# Exploring nanobody mutations against a DUF1330 protein

The target is a DUF1330 domain-containing protein from Phenylobacterium sp.

Target sequence: MMKSFVIALGAMLLTAASAMAQPAPRNYDKESVTLVQEFQIAPGKFNTFMQDYATNQRASFEIGKKVGGILGYGVSQPITRRPGEPNLYLIITFKDLASYDRSFERADQTAIAVYGSLEKAAAAGAKRSEYATLISSRLLQNLKIVN

Starting nanobody, numbered sequentially along the chain: EVQLVESGGGLVQPGGSLRLSCAASGRTSSPYAMAWFRQAPGQEREFVAGISWSGTSTLYADSVRGRFTNSRDNSKNTLYLQMNSLRAEDTAVYYCAAQEDWIGFFGFVEKNMRYWGQGTLVTVSS

Structure prediction before any mutation:
Amino acid sequence: MMKSFVIALGAMLLTAASAMAQPAPRNYDKESVTLVQEFQIAPGKFNTFMQDYATNQRASFEIGKKVGGILGYGVSQPITRRPGEPNLYLIITFKDLASYDRSFERADQTAIAVYGSLEKAAAAGAKRSEYATLISSRLLQNLKIVN
Amino acid sequence: EVQLVESGGGLVQPGGSLRLSCAASGRTSSPYAMAWFRQAPGQEREFVAGISWSGTSTLYADSVRGRFTNSRDNSKNTLYLQMNSLRAEDTAVYYCAAQEDWIGFFGFVEKNMRYWGQGTLVTVSS
Repeated sequence: MMKSFVIALGAMLLTAASAMAQPAPRNYDKESVTLVQEFQIAPGKFNTFMQDYATNQRASFEIGKKVGGILGYGVSQPITRRPGEPNLYLIITFKDLASYDRSFERADQTAIAVYGSLEKAAAAGAKRSEYATLISSRLLQNLKIVN
Repeated sequence: EVQLVESGGGLVQPGGSLRLSCAASGRTSSPYAMAWFRQAPGQEREFVAGISWSGTSTLYADSVRGRFTNSRDNSKNTLYLQMNSLRAEDTAVYYCAAQEDWIGFFGFVEKNMRYWGQGTLVTVSS
């Protein structure tokens, strides 16, 4: 009688220890990738930036949506801002990191399509830099919770 | 973060040639536009040459156009500056710089360069 009870207890303890040793599965997966560029726009130049964005920069991103794996893009102002912090955020979301990397392979073709030539694209960028300073550029891996 | 190290500077006679290299290391899998700047004694740093990540979009300062050739090898993460027909006014410390090359925002302006090398001295004299 007592030998049977001991065997049953031993089997239950082994089963419990094995279950407790297993790591929990991850509750998240990688999905899209977001580029966040933070700018300081010079005083009095916000409308100038927004005109260039609406025309030239959006045209570039629309090409990327069609052929380059851009899922979406936008521009934002911070509502709350400490002194010295950026005053404009450019946000672009790519399907994945590979799509982000491949966007640079298309960059010259896109610049030619939007500006007419690489020289004109470079001149436009130089003019833009007179009033827009890139403060920070961060690439973020978006995570999706899986249940 | 990216580290940039220039090499190939030295003493050369007027009319001579030099080739500068800039090796990028660290987190170098990200595409970067790269540029050369230079600073002569007592002068502000000035743009020399820039190149897109793909290597097909290049820009040169007027003072070096036709004499200098900018190129890159992304398999080696290395930027090159071939300098021909060197003149005394080309004497300077040459700096390699990089910024994230991005669709729709392109320009080689000092304040937009995120990463800088320590510089390599080029002296052009008899």

All structures and outcomes here are computed rather than measured, so real binding may differ.

## D to L at position 101

Problem: Does trading a charge for a hydrophobic side chain in the binder's CDR3 help?

Solution: The mutation is predicted to be harmless but brings no real gain. The starting design has no reliable pose, and the new L101 only grazes target F104. The start remains the reference.

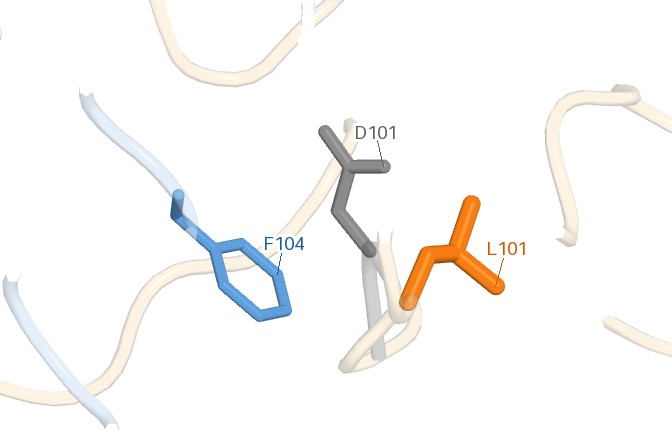
Binder D to L at position 101 near target F104, with the old side chain gray, the new one orange and target residues blue. Dashes in these pictures mark polar contacts in a single prediction; only those that persist from model to model count as bonds in the text.

## W to F at position 102, G to T at 107, R to L at 114

Problem: How does CDR3 respond to a smaller ring, a lost glycine and a lost charge?

Solution: This variant underperforms in silico and is dropped. Neither it nor the reference docks convincingly, so contacts cannot explain the difference.

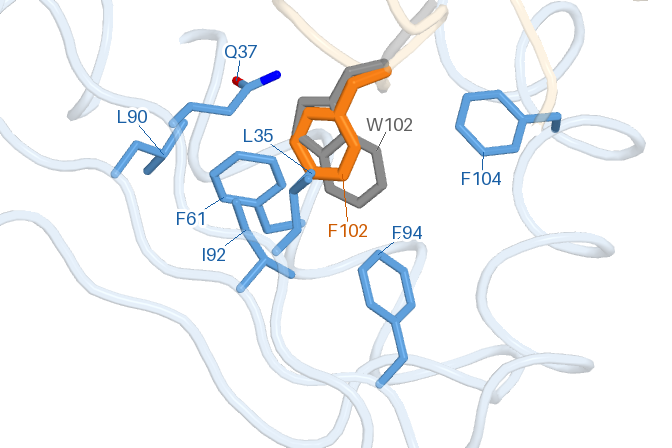
W to F at position 102, with target L35, F61, I92 and F104.

## T to R at position 56, F to L at 105

Problem: What comes of a positive charge in CDR2 and a smaller hydrophobe in CDR3?

Solution: The pair is predicted to improve binding and becomes the reference. A credible pose emerges, with binder L105 resting on target Q57 and hydrogen bonding through its backbone to target R128. Binder R56 makes no lasting contact, though neither mutation is tested alone.

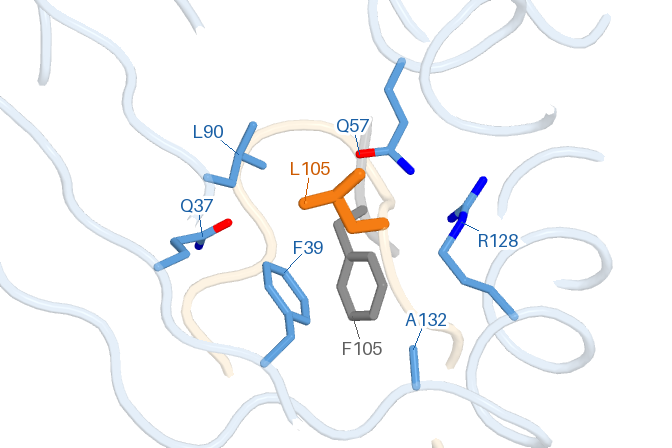
F to L at position 105, with target F39, Q57 and R128.

## I to F at position 103, L to F at 105, R to D at 114

Problem: Can CDR3 take more aromatic bulk along with a charge reversal?

Solution: The variant is far inferior by the score and is discarded. In the reference, binder I103 lies against target S60 and F61, L105 against Q57, and R114 brushes S136 and S137. The model now finds no dependable pose, and the blame cannot be divided.

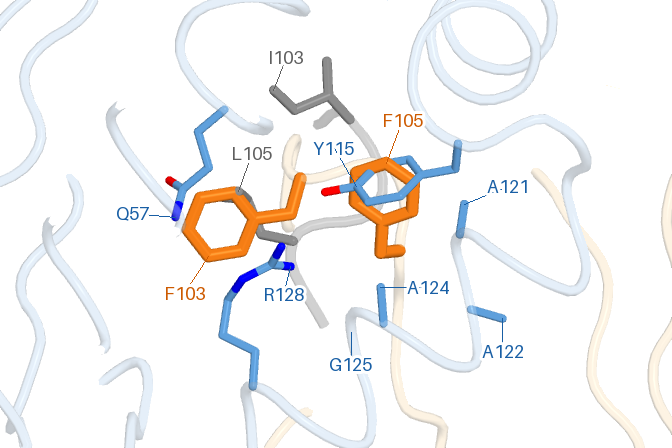
L to F at position 105 and I to F at 103, laid onto the earlier pose, with target Q57, Y115 and R128.

## W to F at position 53, S to G at 57, L to M at 105, G to L at 107

Problem: What if CDR2 side chains shrink while CDR3 gains methionine and leucine?

Solution: These mutations are predicted to be harmful, so the reference stays. Its W53 packs against target F104 and E105, its S57 against L118, and its G107 shares a backbone hydrogen bond with G125. Changing these and L105 together leaves the pose uncertain, with no single cause evident.

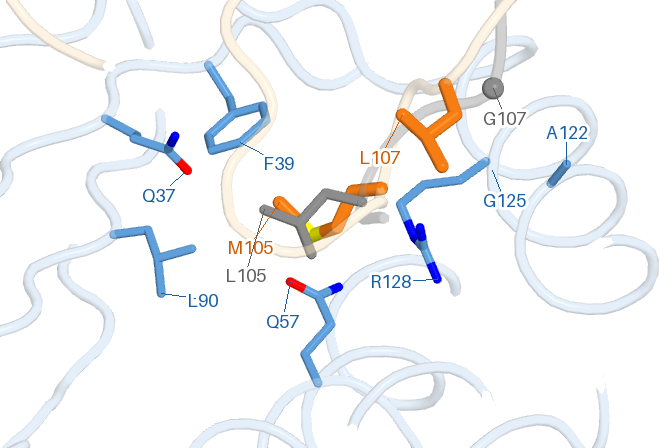
L to M at position 105 and G to L at 107, with target Q57, G125 and R128.

## P to R at position 31

Problem: Does a long, positive side chain suit CDR1?

Solution: Here arginine is predicted to impair binding and is set aside. Binder P31 only skims target F104, yet replacing it leaves no trustworthy pose. So faint a contact does little to explain the result.

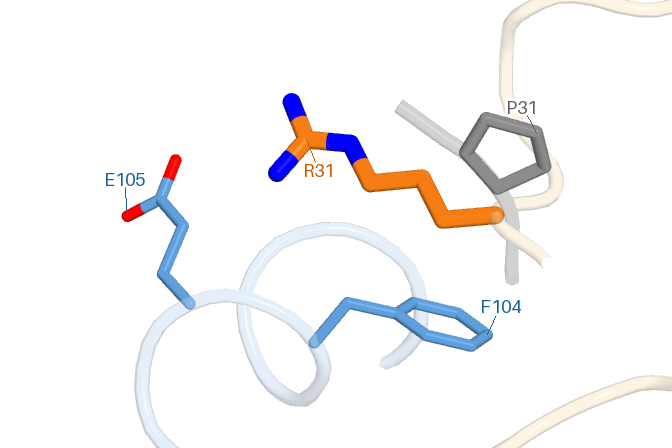
P to R at position 31, with target F104 and E105.

## P to R at position 31, W to S at 53, D to I at 101, G to F at 104

Problem: How does that arginine fare alongside a smaller CDR2 residue and a more hydrophobic CDR3?

Solution: The combination outperforms the reference in silico and replaces it. Binder R31 now forms a salt bridge with target D101 and leans on Y100 and F104. Binder S53 keeps tryptophan's contact with target F104 and adds a hydrogen bond to its backbone.

Where glycine made only glancing contacts, the binder's F104 packs against target S60, A107, T110, A111 and Y115. Binder I101 touches little, while W102 gains target L35 and I92. More hydrophobic burial plausibly helps, but the credit is shared, and arginine's value seems to depend on its company.

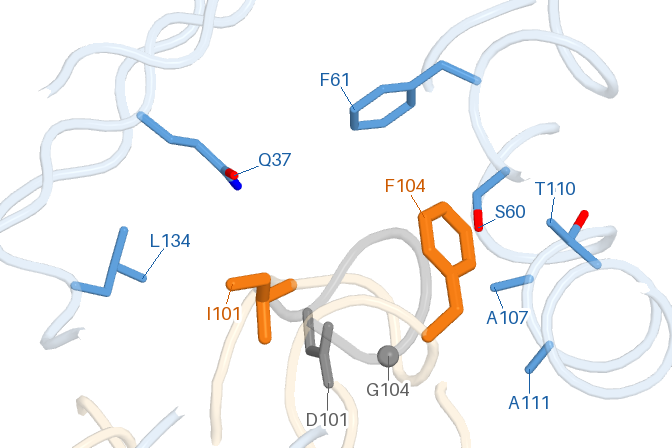
G to F at position 104 and D to I at 101, with target S60, A107, T110 and A111.

## G to Y at position 107

Problem: Is there room for a ring at this CDR3 glycine?

Solution: Tyrosine is predicted to impair binding severely and is rejected. Like glycine, it merely brushes target A122 and G125, but the pose shifts. Binder W102 gains target I70 while losing L35 and I92, and binder F104 leaves A107. The loop may need glycine's small size or flexibility beside this helix.

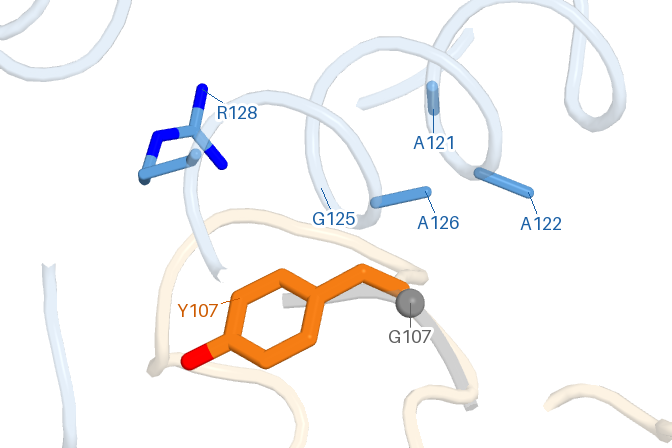
G to Y at position 107, with target A121, A122 and G125.

## L to N at position 105, N to Q at 112

Problem: What do two new amide side chains do in CDR3?

Solution: The variant is inferior by the score and is not kept. Binder N105 hydrogen bonds to the backbone of target A121, giving up leucine's contacts with Q57 and R128. Binder Q112 keeps the bond to target L134 and trades S129 for the A132 backbone. The pose moves and W102 loses target L35, so the new polar bonds apparently fail to repay the losses.

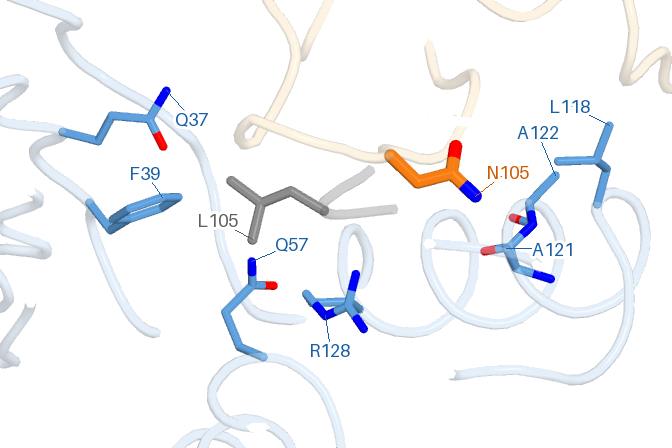
L to N at position 105, with target Q57, A121 and R128.

## S to D at position 53

Problem: Can an acid stand in for this CDR2 serine?

Solution: Aspartate is predicted to be harmful, and serine stays. The hydrogen bond to the backbone of target F104 disappears, and binder F106 loses target S129 and A132. A likely reason is that aspartate cannot donate a hydrogen bond as serine's hydroxyl can.

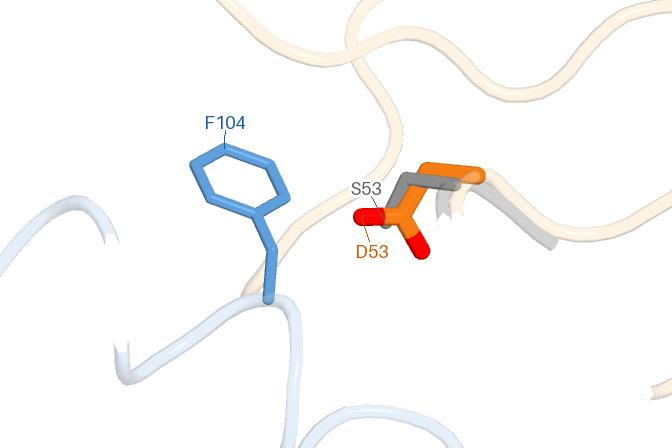
S to D at position 53, with target F104.

## L to R at position 59, E to D at 100, I to L at 101, F to A at 104

Problem: What follows from adding a CDR2 charge while trimming and reshaping CDR3?

Solution: The variant underperforms badly in silico and is dropped. No reliable pose remains. In the reference, binder L59 lies on target E119 and A122, E100 hydrogen bonds to Y100, and I101 contributes little contact. Removing the binder's well-packed F104 ring is a plausible cause, though not an isolated one.

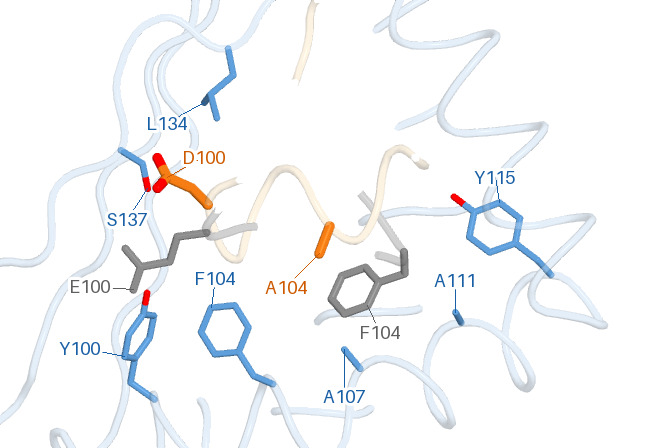
F to A at position 104 and E to D at 100, laid onto the earlier pose, with target Y100, A107 and A111.

## R to P at position 31, I to F at 101, N to D at 112

Problem: What if CDR1 regains proline while CDR3 takes a ring and an acid?

Solution: Together they are predicted to impair binding, so the reference holds. Binder P31 keeps the packing but not the salt bridge to target D101, and D112 retains the bond to S129 but not to L134. Binder F101 reaches target L35, Y100 and F104, while W102 loses L35 and I92, suggesting that the rings compete.

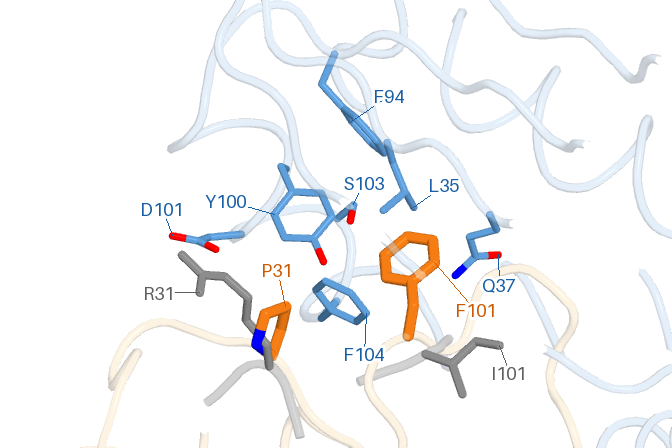
I to F at position 101 and R to P at 31, with target L35, Y100, D101 and F104.

## I to P at position 103

Problem: How does a rigid residue behave in the middle of CDR3?

Solution: Proline is predicted to be helpful and joins the reference. Isoleucine only grazed target D108 and A111. In a shifted pose, P103 nestles against target L35, Q37, F61, L90 and I92, and the binder's F104 reaches F39 and F49. Proline may shape the loop to fit this largely hydrophobic surface, outweighing hydrogen bonds lost by binder S52 and S53.

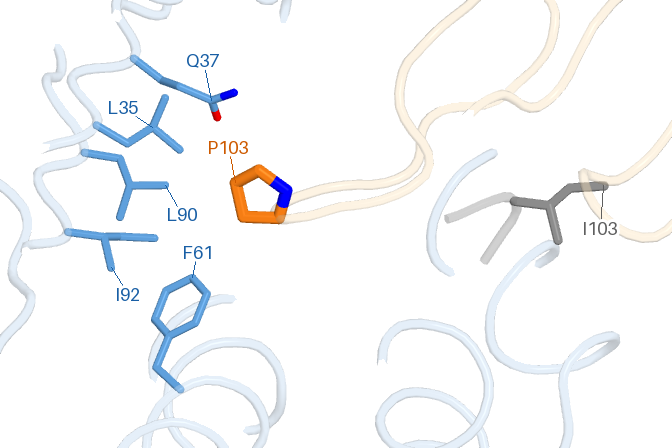
I to P at position 103, with the old binder laid onto the new pose and target L35, Q37, F61, L90 and I92.

## R to D at position 114

Problem: What does this CDR3 charge reversal do by itself?

Solution: It is predicted to be very harmful, and arginine stays. Binder R114 rests on target L134, whereas the shorter aspartate holds no contact. The salt bridge from binder R27 to target D101 also goes, as does some packing by binder E100 and I101. Arginine may therefore help position the surrounding loops.

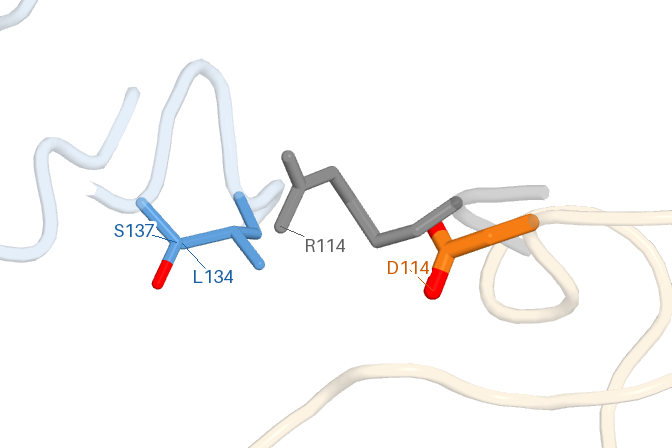
R to D at position 114, with target L134 and S137.

## R to G at position 56, Q to I at 99, L to F at 105

Problem: What happens when CDR2 sheds an arginine and CDR3 gains isoleucine and phenylalanine?

Solution: The variant is superior by the score and is carried forward. Binder F105 keeps the backbone bond to target R128 and adds packing on A121 and A122. Neither G56 nor I99 holds a contact, but binder S52 gains target D108 and L118, while G107 loses its bond to G125. Phenylalanine at 105 also appeared in poorly docked designs, so any benefit probably depends on the surrounding mutations.

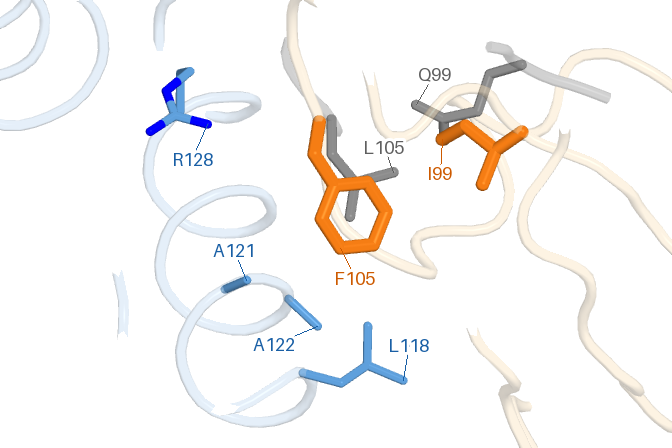
L to F at position 105 and Q to I at 99, with target A121, A122 and R128.

## What this target wants from a binder

That last variant is the best overall, far superior to the start by the score and with a confidently modelled interface.

Final sequence: EVQLVESGGGLVQPGGSLRLSCAASGRTSSRYAMAWFRQAPGQEREFVAGISSSGGSTLYADSVRGRFTNSRDNSKNTLYLQMNSLRAEDTAVYYCAAIEIWPFFFGFVEKNMRYWGQGTLVTVSS

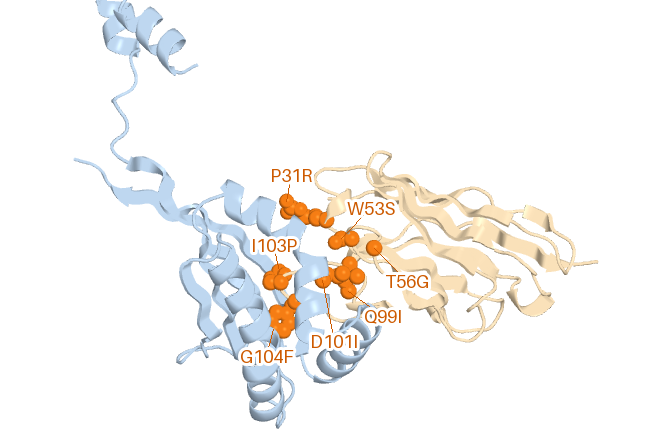
The final complex, with the target pale blue, the binder pale orange and side chains that differ from the start as orange spheres.

The predictions favor a hydrophobic CDR3 with proline among aromatic rings. Binder W102 packs against target F61, I70 and F104, and P103 against L35, F61 and I92. Binder F104 meets target F39, F49 and L90, F105 covers A121 and A122, and F106 lies against F39, R128 and A132. Binder L59 and F108 add packing on target L118.

Around this core, the model prefers small hydroxyl side chains at binder positions 52 to 54, hydrogen bonding to target D108. Binder R31 supplies a positive charge for target D101, and the polar K111 and N112 bond to target S129.

The clearest things to avoid, by these predictions, are tyrosine in place of binder G107 and aspartate at 53 or 114. Alanine at 104 and asparagine at 105 also look unfavorable, though each is seen only alongside other mutations.